Minibinder design against a Thiotrichaceae helix-turn-helix protein

The target was a helix-turn-helix domain-containing protein from Thiotrichaceae, possibly one domain of a longer chain. Its site comprised a loop near the N-terminus, the strand that follows, and parts of nearby helices.

Target sequence: MKPRKEKPSAKWGGGGFNAFPHRVLASEKFATLSPQATKLLIDLLSQYRGSNNGDLSAAMSLMEVRGWKSKAGLANALKELLDTGFMILTRQGGRNSPNLYALSFYAIDDCLDKQGFSKFDPDLGIKSAASPRNDWLRDTPAPDLEKAKAEAKNRKKQADIIELKNHLKANPNDKYADNYRKAIEEYERQAK

Starting binder sequence: DYVYILPLSKGLLIFPSADSVEELRELIKEAEGYKKIFEKLGDKESVKVIENFINFLREEIAQ

Predicted complex (target, then binder):
């Protein structure tokens, strides 16, 4: 049995084709997707290149090129793919940035910006992995998004505090050292 | 276990996975048939995707 069978190589993604897991194709959950959700899944597959799972976009400007005509229709298809667990939100966008997504039947990739930082919303707790999450296998609803955001913020705060401690260790006379010590003390007081 | 999906701009091609040289050769023959169809239609983007898939299958045979 080949290890990592569910993570296609970059070679497979570079040619405009994909290895699609048969267990997804044969599943009842996939068979009962609406035609619109199925179409959207295929359009996201057309973006997947073997190394960008987590950096997929359903922005209307991209989807219009794929034949989508209705924002409401696209929004409904997106909700269905999220609710069924075939798709994972990796970045909550805003007015000037689109949402980003991963397909749950592929491993989530390191989706880095030009500066080498993760494109993922730290509030969502998304991590790259060697194997797919396969959220579509779950029989329960997706986790509460607001709770997941709060937990990701706490993890980010924890990481930031560790970096502040390391900085103070290396630079004990920093101009702002007292501010950093107060921030560390407040975090540790609240963490008990 | 996978199927191969080729998402074309106006359609979709799906091929089974292949576990033997004979099966890979059969997939190549079938994919070459589709390539000729899209060549006659003048759909250069689809021809490129199908050609990349054929090259992938040939590399699988060479291993």
């Amino acid at each position: 049995m080949k290890p990592r069978k569910e993570k296609p190589s970059a070679k497979w993604g570079g040619g405009g084709f994909n290895a699609f897991p048969h267990r997804v194709l044969a599943s009842e959950k996939f068979a009962t997707l609406s035609p619109q959700a199925t179409k959207l899944l295929i359009d996201l597959l057309s973006q997947y290149r073997g190394s960008n799972n987590g950096d997929l976009s359903a922005a209307m400007s991209l989807m219009e090129v794929r034949g989508w005509k209705s924002k409401a229709g696209l929004a409904n298809a997106l909700k269905e793919l999220l609710d069924t667990g075939f798709m994972i939100l990796t970045r909550q966008g805003g007015r000037n940035s689109p949402n980003l997504y991963a397909l749950s039947f592929y491993a989530i990739d390191d989706c880095l910006d030009k500066q080498g930082f993760s494109k993922f919303d730290p509030d969502l707790g998304i991590k790259s992995a060697a194997s797919p999450r396969n959220d579509w296998l779950r029989d329960t609803p997706a986790p509460d998004l607001e709770k997941a955001k709060a937990e990701a913020k706490n993890r980010k705060k924890q990481a930031d505090i560790i970096e502040l401690k390391n900085h103070l260790k290396a630079n004990p006379n920093d101009k702002y050292a007292d501010n950093y010590r107060k921030a560390i003390e407040e975090y540790e007081r609240q963490a008990k | 276990d996978y199927v191969y999906i080729l998402p074309l701009s106006k359609g979709l091609l799906i091929f089974p996975s292949a576990d033997s040289v004979e099966e890979l050769r059969e997939l190549i023959k079938e994919a070459e048939g589709y390539k000729k169809i899209f060549e006659k239609l003048g759909d250069k983007e689809s021809v490129k995707v199908i050609e990349n898939f054929i090259n992938f299958l040939r590399e699988e045979i060479a291993q």

Structures and outcomes alike came from computational prediction, with nothing measured in an assay. Each variant was made from the best design so far, called the baseline, and compared with it. The first baseline was the 63-residue starting minibinder, which could not be placed reliably on the target. Mutations always refer to the binder.

Variant 1. Isoleucine 5 to leucine and proline 7 to arginine altered the first strand, while leucine 8 to phenylalanine and serine 9 to isoleucine altered the next loop. None of the old residues had established contacts. There was reason to expect weaker binding. The position of the binder remained uncertain, so contacts offered no explanation.

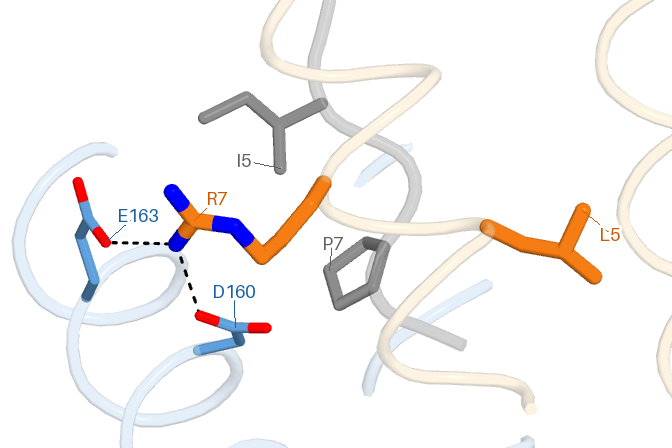
Proline 7 to arginine and isoleucine 5 to leucine with target Asp160 and Glu163, the old binder overlaid on the new pose, showing old side chains in gray, new in orange and target residues in blue. The close-ups each come from a single predicted structure, whose polar contacts are dashed; the text counts only contacts that most of the models share.

Variant 2. The same unplaced region received tyrosine 2 to glutamate, isoleucine 5 to threonine, proline 7 to alanine and leucine 8 to asparagine. Relative to the baseline, these lowered predicted affinity. Again no dependable pose emerged, and the starting design was kept.

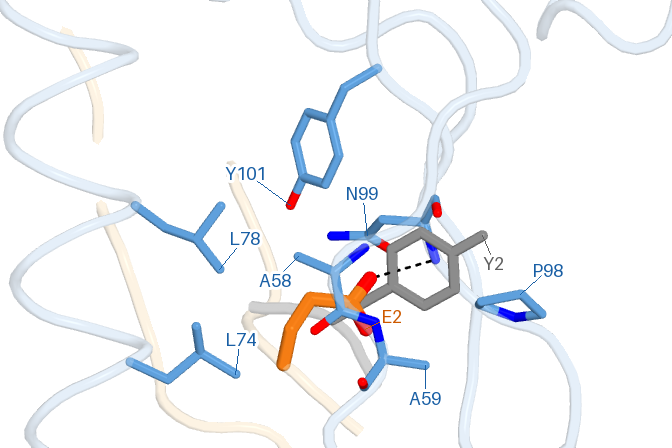
Tyrosine 2 to glutamate with target residues including Leu74, Leu78 and Tyr101, the old binder overlaid on the new pose.

Variant 3. Proline 7 to phenylalanine was made alone, at a strand position with no known partner. The mutation greatly boosted predicted affinity and became the baseline. In a now well-defined pose, Phe7 formed a backbone hydrogen bond with target Gly16 and rested against target Asn18, Leu45 and Ser46. Proline lacks the amide hydrogen used in strand pairing, but arginine and alanine had restored it without benefit, albeit alongside other mutations. The aromatic ring therefore probably mattered too.

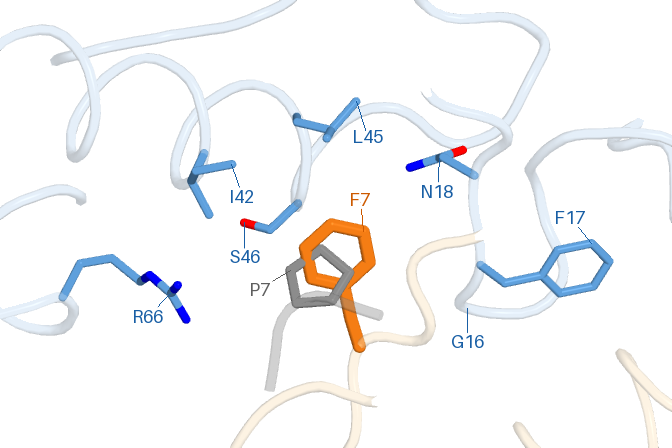
Proline 7 to phenylalanine with target Gly16, Asn18, Leu45 and Ser46.

Variant 4. Isoleucine 14 to leucine and glutamate 30 to glutamine, both off the interface, accompanied asparagine 52 to serine and phenylalanine 53 to leucine in the second helix. Asn52 had hydrogen bonded to the backbone of target Gly15, and Phe53 had touched target Phe17. With these in place, the binder appeared in the prediction to fall far short of the baseline. Its pose became uncertain. The two helix mutations were the likeliest causes, though neither was isolated.

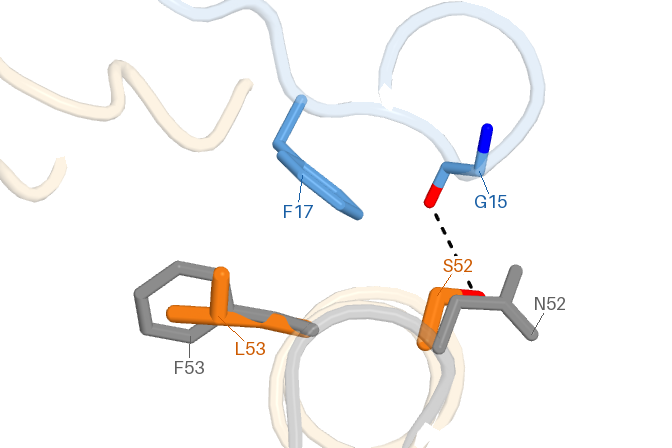
Asparagine 52 to serine and phenylalanine 53 to leucine with target Gly15 and Phe17.

Variant 5. Glutamate 26 to alanine changed a first-helix residue that had no lasting contact with the target. Predicted binding was essentially unaffected, and the baseline stayed. Ala26 also lay clear of the target, and a new salt bridge between binder Glu59 and target Lys11 brought no evident advantage.

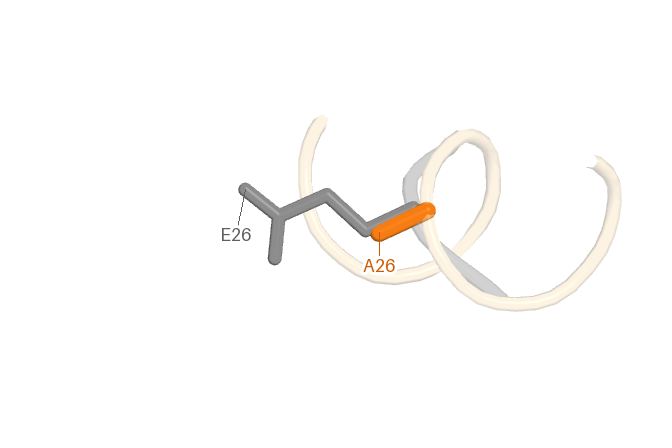
Glutamate 26 to alanine, with no target residue near enough to draw.

Variant 6. Phenylalanine 53 to arginine replaced a ring that had leaned on target Phe17. Judged against the baseline, it conferred greatly diminished binding in the model. The binder docked differently, with Arg53 making no stable target contact. A flexible, charged side chain was probably a poor substitute in this hydrophobic patch.

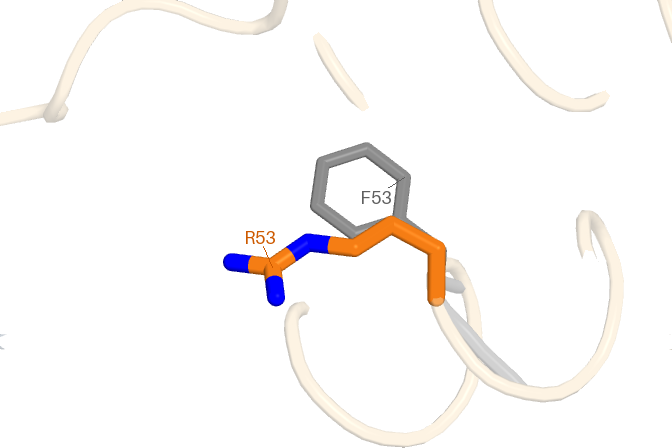
Phenylalanine 53 to arginine, the old binder overlaid on the new pose, with no target residue near enough to draw.

Variant 7. Glutamine 63 to arginine changed the last residue, which had only grazed target Lys11. There was reason to expect neither stronger nor weaker binding, so the mutation was not kept. Arg63 had no persistent partner, while binder Tyr2 gained contact with target Phe20. The C-terminus seemed to contribute little.

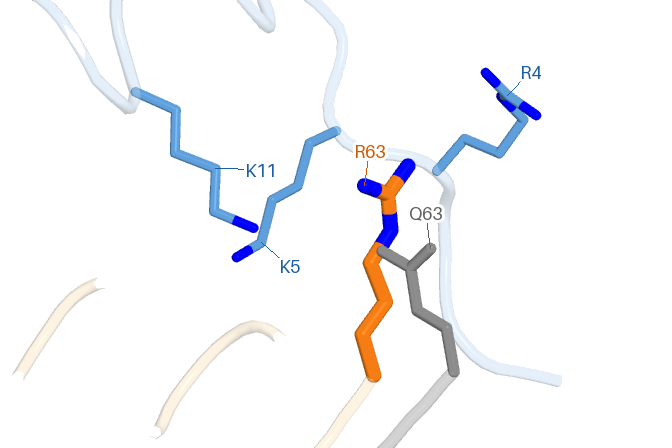
Glutamine 63 to arginine with target Arg4, Lys5 and Lys11.

Variant 8. This combined phenylalanine 7 to tyrosine, phenylalanine 53 to glutamate, phenylalanine 56 to aspartate and glutamate 60 to aspartate. Phe7 had lain against target Asn18, Leu45 and Ser46, and both helix rings against target Phe17. Phe56 and, faintly, Glu60 had reached target Lys11. The set lowered predicted affinity far below the baseline and left no reliable pose. Placing two carboxylates beside an aromatic ring was plausibly costly, so Tyr7 could not be judged separately.

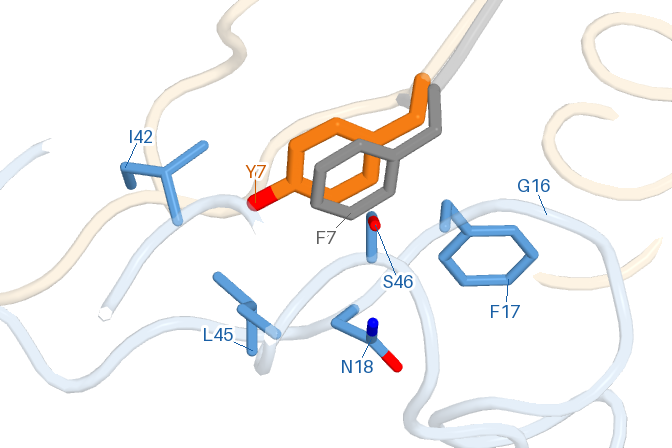
Phenylalanine 7 to tyrosine with target Gly16, Asn18, Leu45 and Ser46, the variant overlaid on the earlier pose.

Variant 9. Leucine 6 to tyrosine, phenylalanine 7 to aspartate, phenylalanine 53 to isoleucine and phenylalanine 56 to tyrosine were made together. Leu6, Phe53 and Phe56 had all touched target Phe17, and Phe7 had met target Leu45. The mutations severely compromised predicted affinity. The binder could no longer be placed, perhaps because both hydrophobic contact areas were disturbed at once.

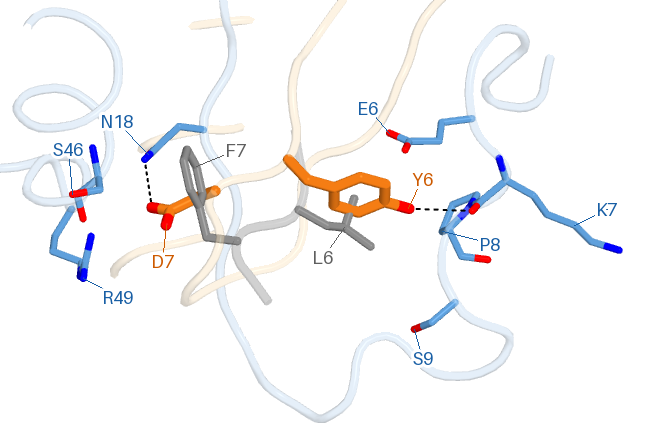
Phenylalanine 7 to aspartate and leucine 6 to tyrosine with target residues including Asn18, Ser46 and Arg49.

Variant 10. Leucine 6 to lysine altered just the strand residue that had rested on target Phe17. With it in place, the modelled binder appeared to underperform the baseline by a wide margin. The pose shifted and Lys6 had no consistent target contact. As at position 53, the cost of burying a charge was a likely reason.

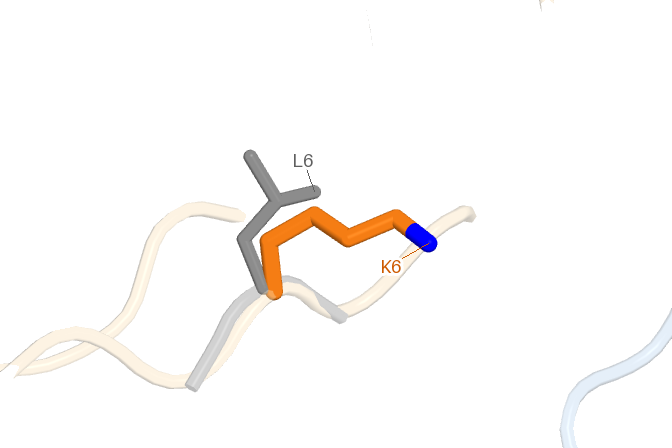
Leucine 6 to lysine, the old binder overlaid on the new pose, with no target residue near enough to draw.

Variant 11. Asparagine 52 to arginine lengthened the side chain that had touched target Gly15 and hydrogen bonded to its backbone. Predicted binding suffered. Yet Arg52 kept both interactions, and binder Tyr2 gained contact with target Lys7 and Pro8. The contacts did not explain the loss, although ordering a longer side chain may have carried a cost.

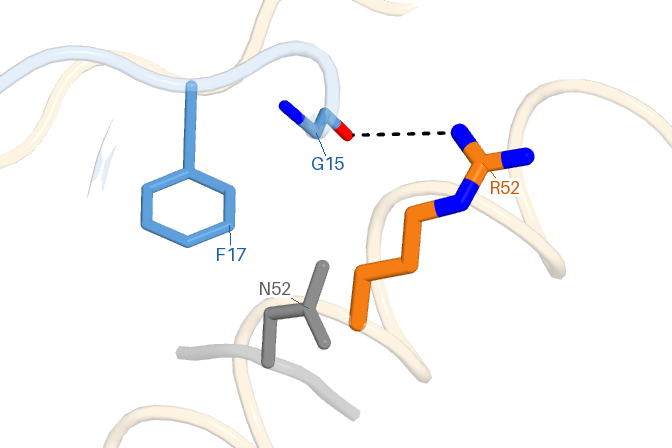
Asparagine 52 to arginine with target Gly15 and Phe17.

Variant 12. Phenylalanine 7 to leucine exchanged the ring beside target Asn18, Leu45 and Ser46 for a branched aliphatic group. Judged against the baseline, it conferred much poorer predicted binding. No trustworthy pose remained. Hydrophobicity alone seemed insufficient, suggesting that the size or flat face of the ring mattered.

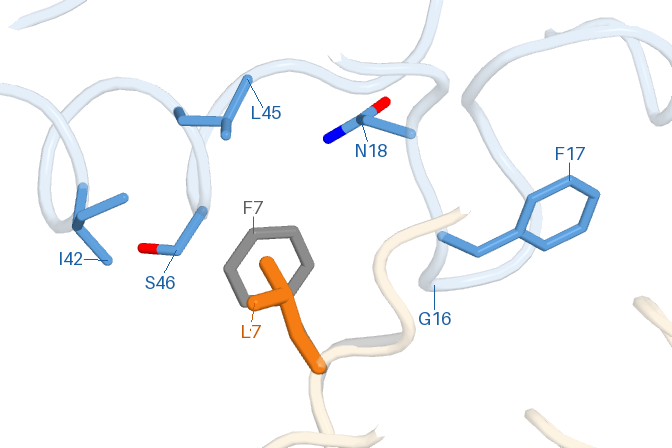
Phenylalanine 7 to leucine with target Asn18, Leu45 and Ser46, the variant overlaid on the earlier pose.

Variant 13. The mutations were tyrosine 4 to glutamate, leucine 6 to methionine, phenylalanine 53 to tryptophan and glutamate 60 to aspartate. On the target, Tyr4 had touched Ala19, Leu6 and Phe53 had touched Phe17, and Glu60 had brushed Lys11. There was reason to expect far weaker binding. The pose became indeterminate. Either losing the ring at position 4 or reshaping the cluster around target Phe17 could have been responsible.

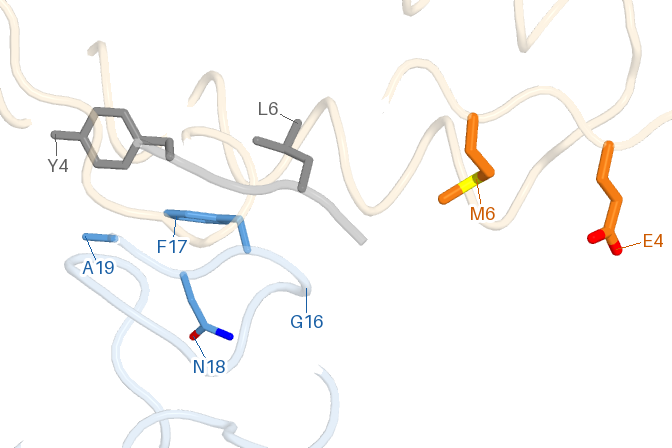
Tyrosine 4 to glutamate and leucine 6 to methionine with target Phe17 and Ala19, the variant overlaid on the earlier pose.

Variant 14. Phenylalanine 7 to serine put a small polar group at the residue that had paired with target Gly16 and covered target Leu45. Relative to the baseline, it sharply lowered predicted affinity, and the binder had no settled position. Serine can make the same backbone hydrogen bond, so this again pointed to the ring.

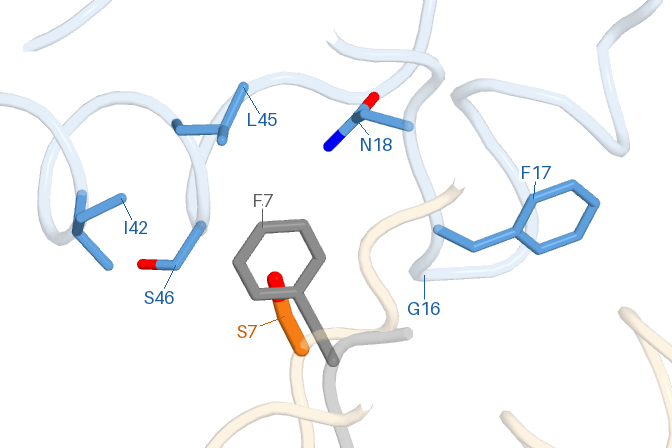
Phenylalanine 7 to serine with target Gly16, Asn18, Leu45 and Ser46.

Variant 15. Phenylalanine 56 to leucine shrank a second-helix side chain that had contacted target Lys11 and Phe17. The mutation heavily compromised predicted affinity. Leu56 still reached target Phe17 and met Trp12 instead of Lys11. Contact survived, but leucine probably covered these aromatic residues less well than a ring could.

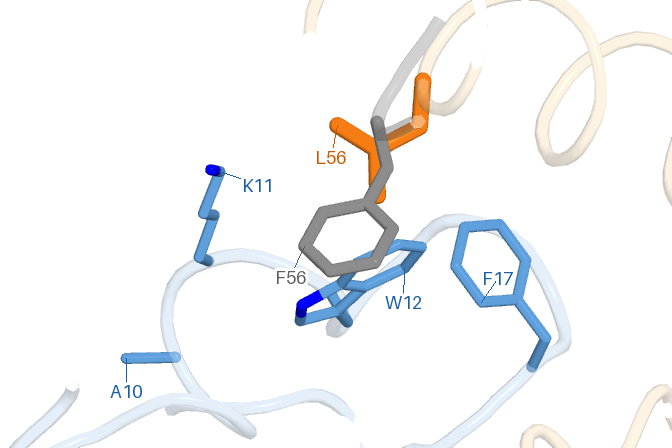
Phenylalanine 56 to leucine with target Lys11, Trp12 and Phe17.

Variant 16. Tyrosine 4 to glutamine replaced the strand residue that had lain on target Ala19. With it in place, the binder appeared in the model to trail the baseline badly. Gln4 nevertheless touched target Trp12 and Ala19 and hydrogen bonded to the Ala19 backbone. The added polar contact apparently did not repay the loss of a broad aromatic surface.

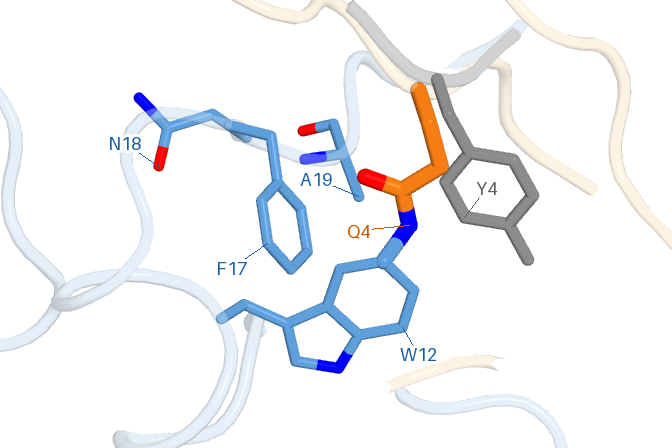
Tyrosine 4 to glutamine with target Trp12, Phe17, Asn18 and Ala19.

Variant 17. Tyrosine 2 to phenylalanine and tyrosine 4 to tryptophan were joined by glutamate 26 to alanine and phenylalanine 38 to tyrosine. Both tyrosines had touched target Ala19, and Tyr2 also target Pro21, while the two first-helix residues lay off the interface. Predicted binding improved, and all four mutations entered the baseline. Phe2 retained only target Ala19, whereas Trp4 spread across target Trp12, Phe17, Asn18 and Ala19. Ala26 and Tyr38 stayed out of contact. The larger ring at position 4 was a plausible contributor but was not tested alone.

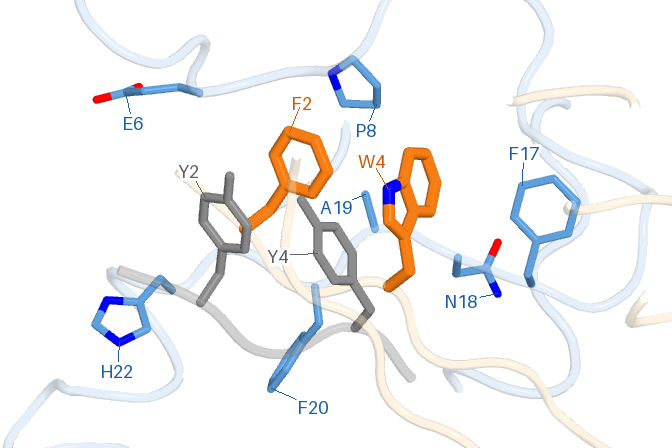
Tyrosine 2 to phenylalanine and tyrosine 4 to tryptophan with target Pro8, Phe17, Asn18 and Ala19.

Variant 18. Glutamate 30 to leucine changed a first-helix residue with no regular target partner. Judged against the baseline, it conferred improved predicted binding and was kept. Leu30 made no lasting target contact either, so any effect was presumably indirect, perhaps through the binder's own packing.

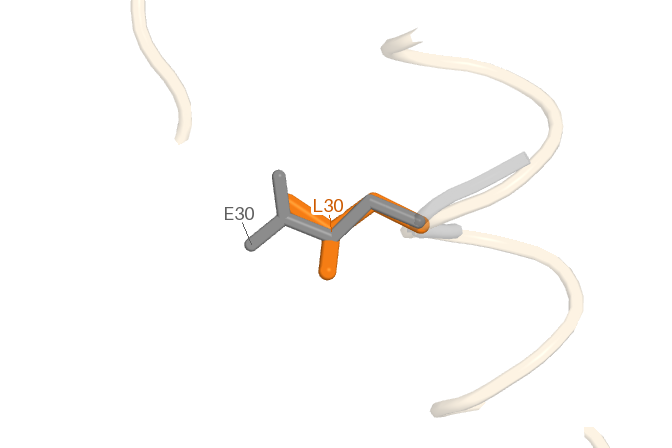
Glutamate 30 to leucine, with no target residue near enough to draw.

Variant 18 was the best design overall, with a confidently modelled interface and far better predicted binding than the start. It carried Phe2, Trp4, Phe7, Ala26, Leu30 and Tyr38.

Final binder sequence: DFVWILFLSKGLLIFPSADSVEELRALIKLAEGYKKIYEKLGDKESVKVIENFINFLREEIAQ

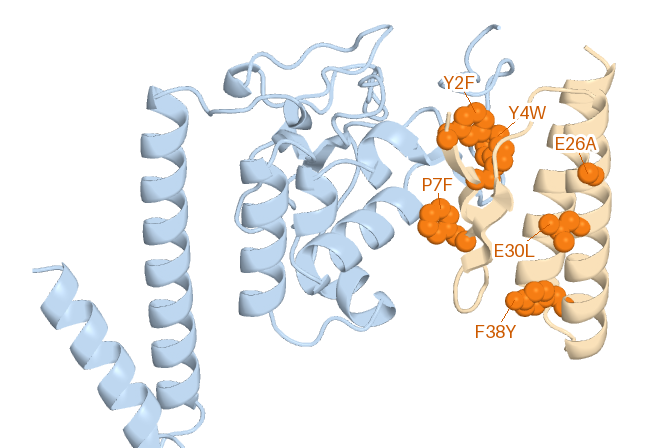
The final complex, with the target pale blue, the binder pale orange and side chains differing from the start as orange spheres.

The predictions favored a binder strand paired with the target's strand, with backbone hydrogen bonds from binder Val3, Ile5 and Phe7 to target Phe20, Asn18 and Gly16, respectively. They favored phenylalanine at position 7, against target Leu45 and Ser46, and a large aromatic at position 4, reaching target Trp12 and Ala19. Around target Phe17 they favored the hydrophobic cluster of binder Leu6, Phe53 and Phe56, with binder Asn52 bonding to the target Gly15 backbone nearby. Binder Glu23 formed a salt bridge with target Arg4 in the final model, but its value was untested.

The predictions argued against proline, leucine or serine at binder position 7, positive charge at 6 or 53, glutamine at 4, leucine at 56 and arginine at 52. Added contacts did not by themselves signal better predicted binding, and a position off the interface could still matter, as leucine at 30 showed.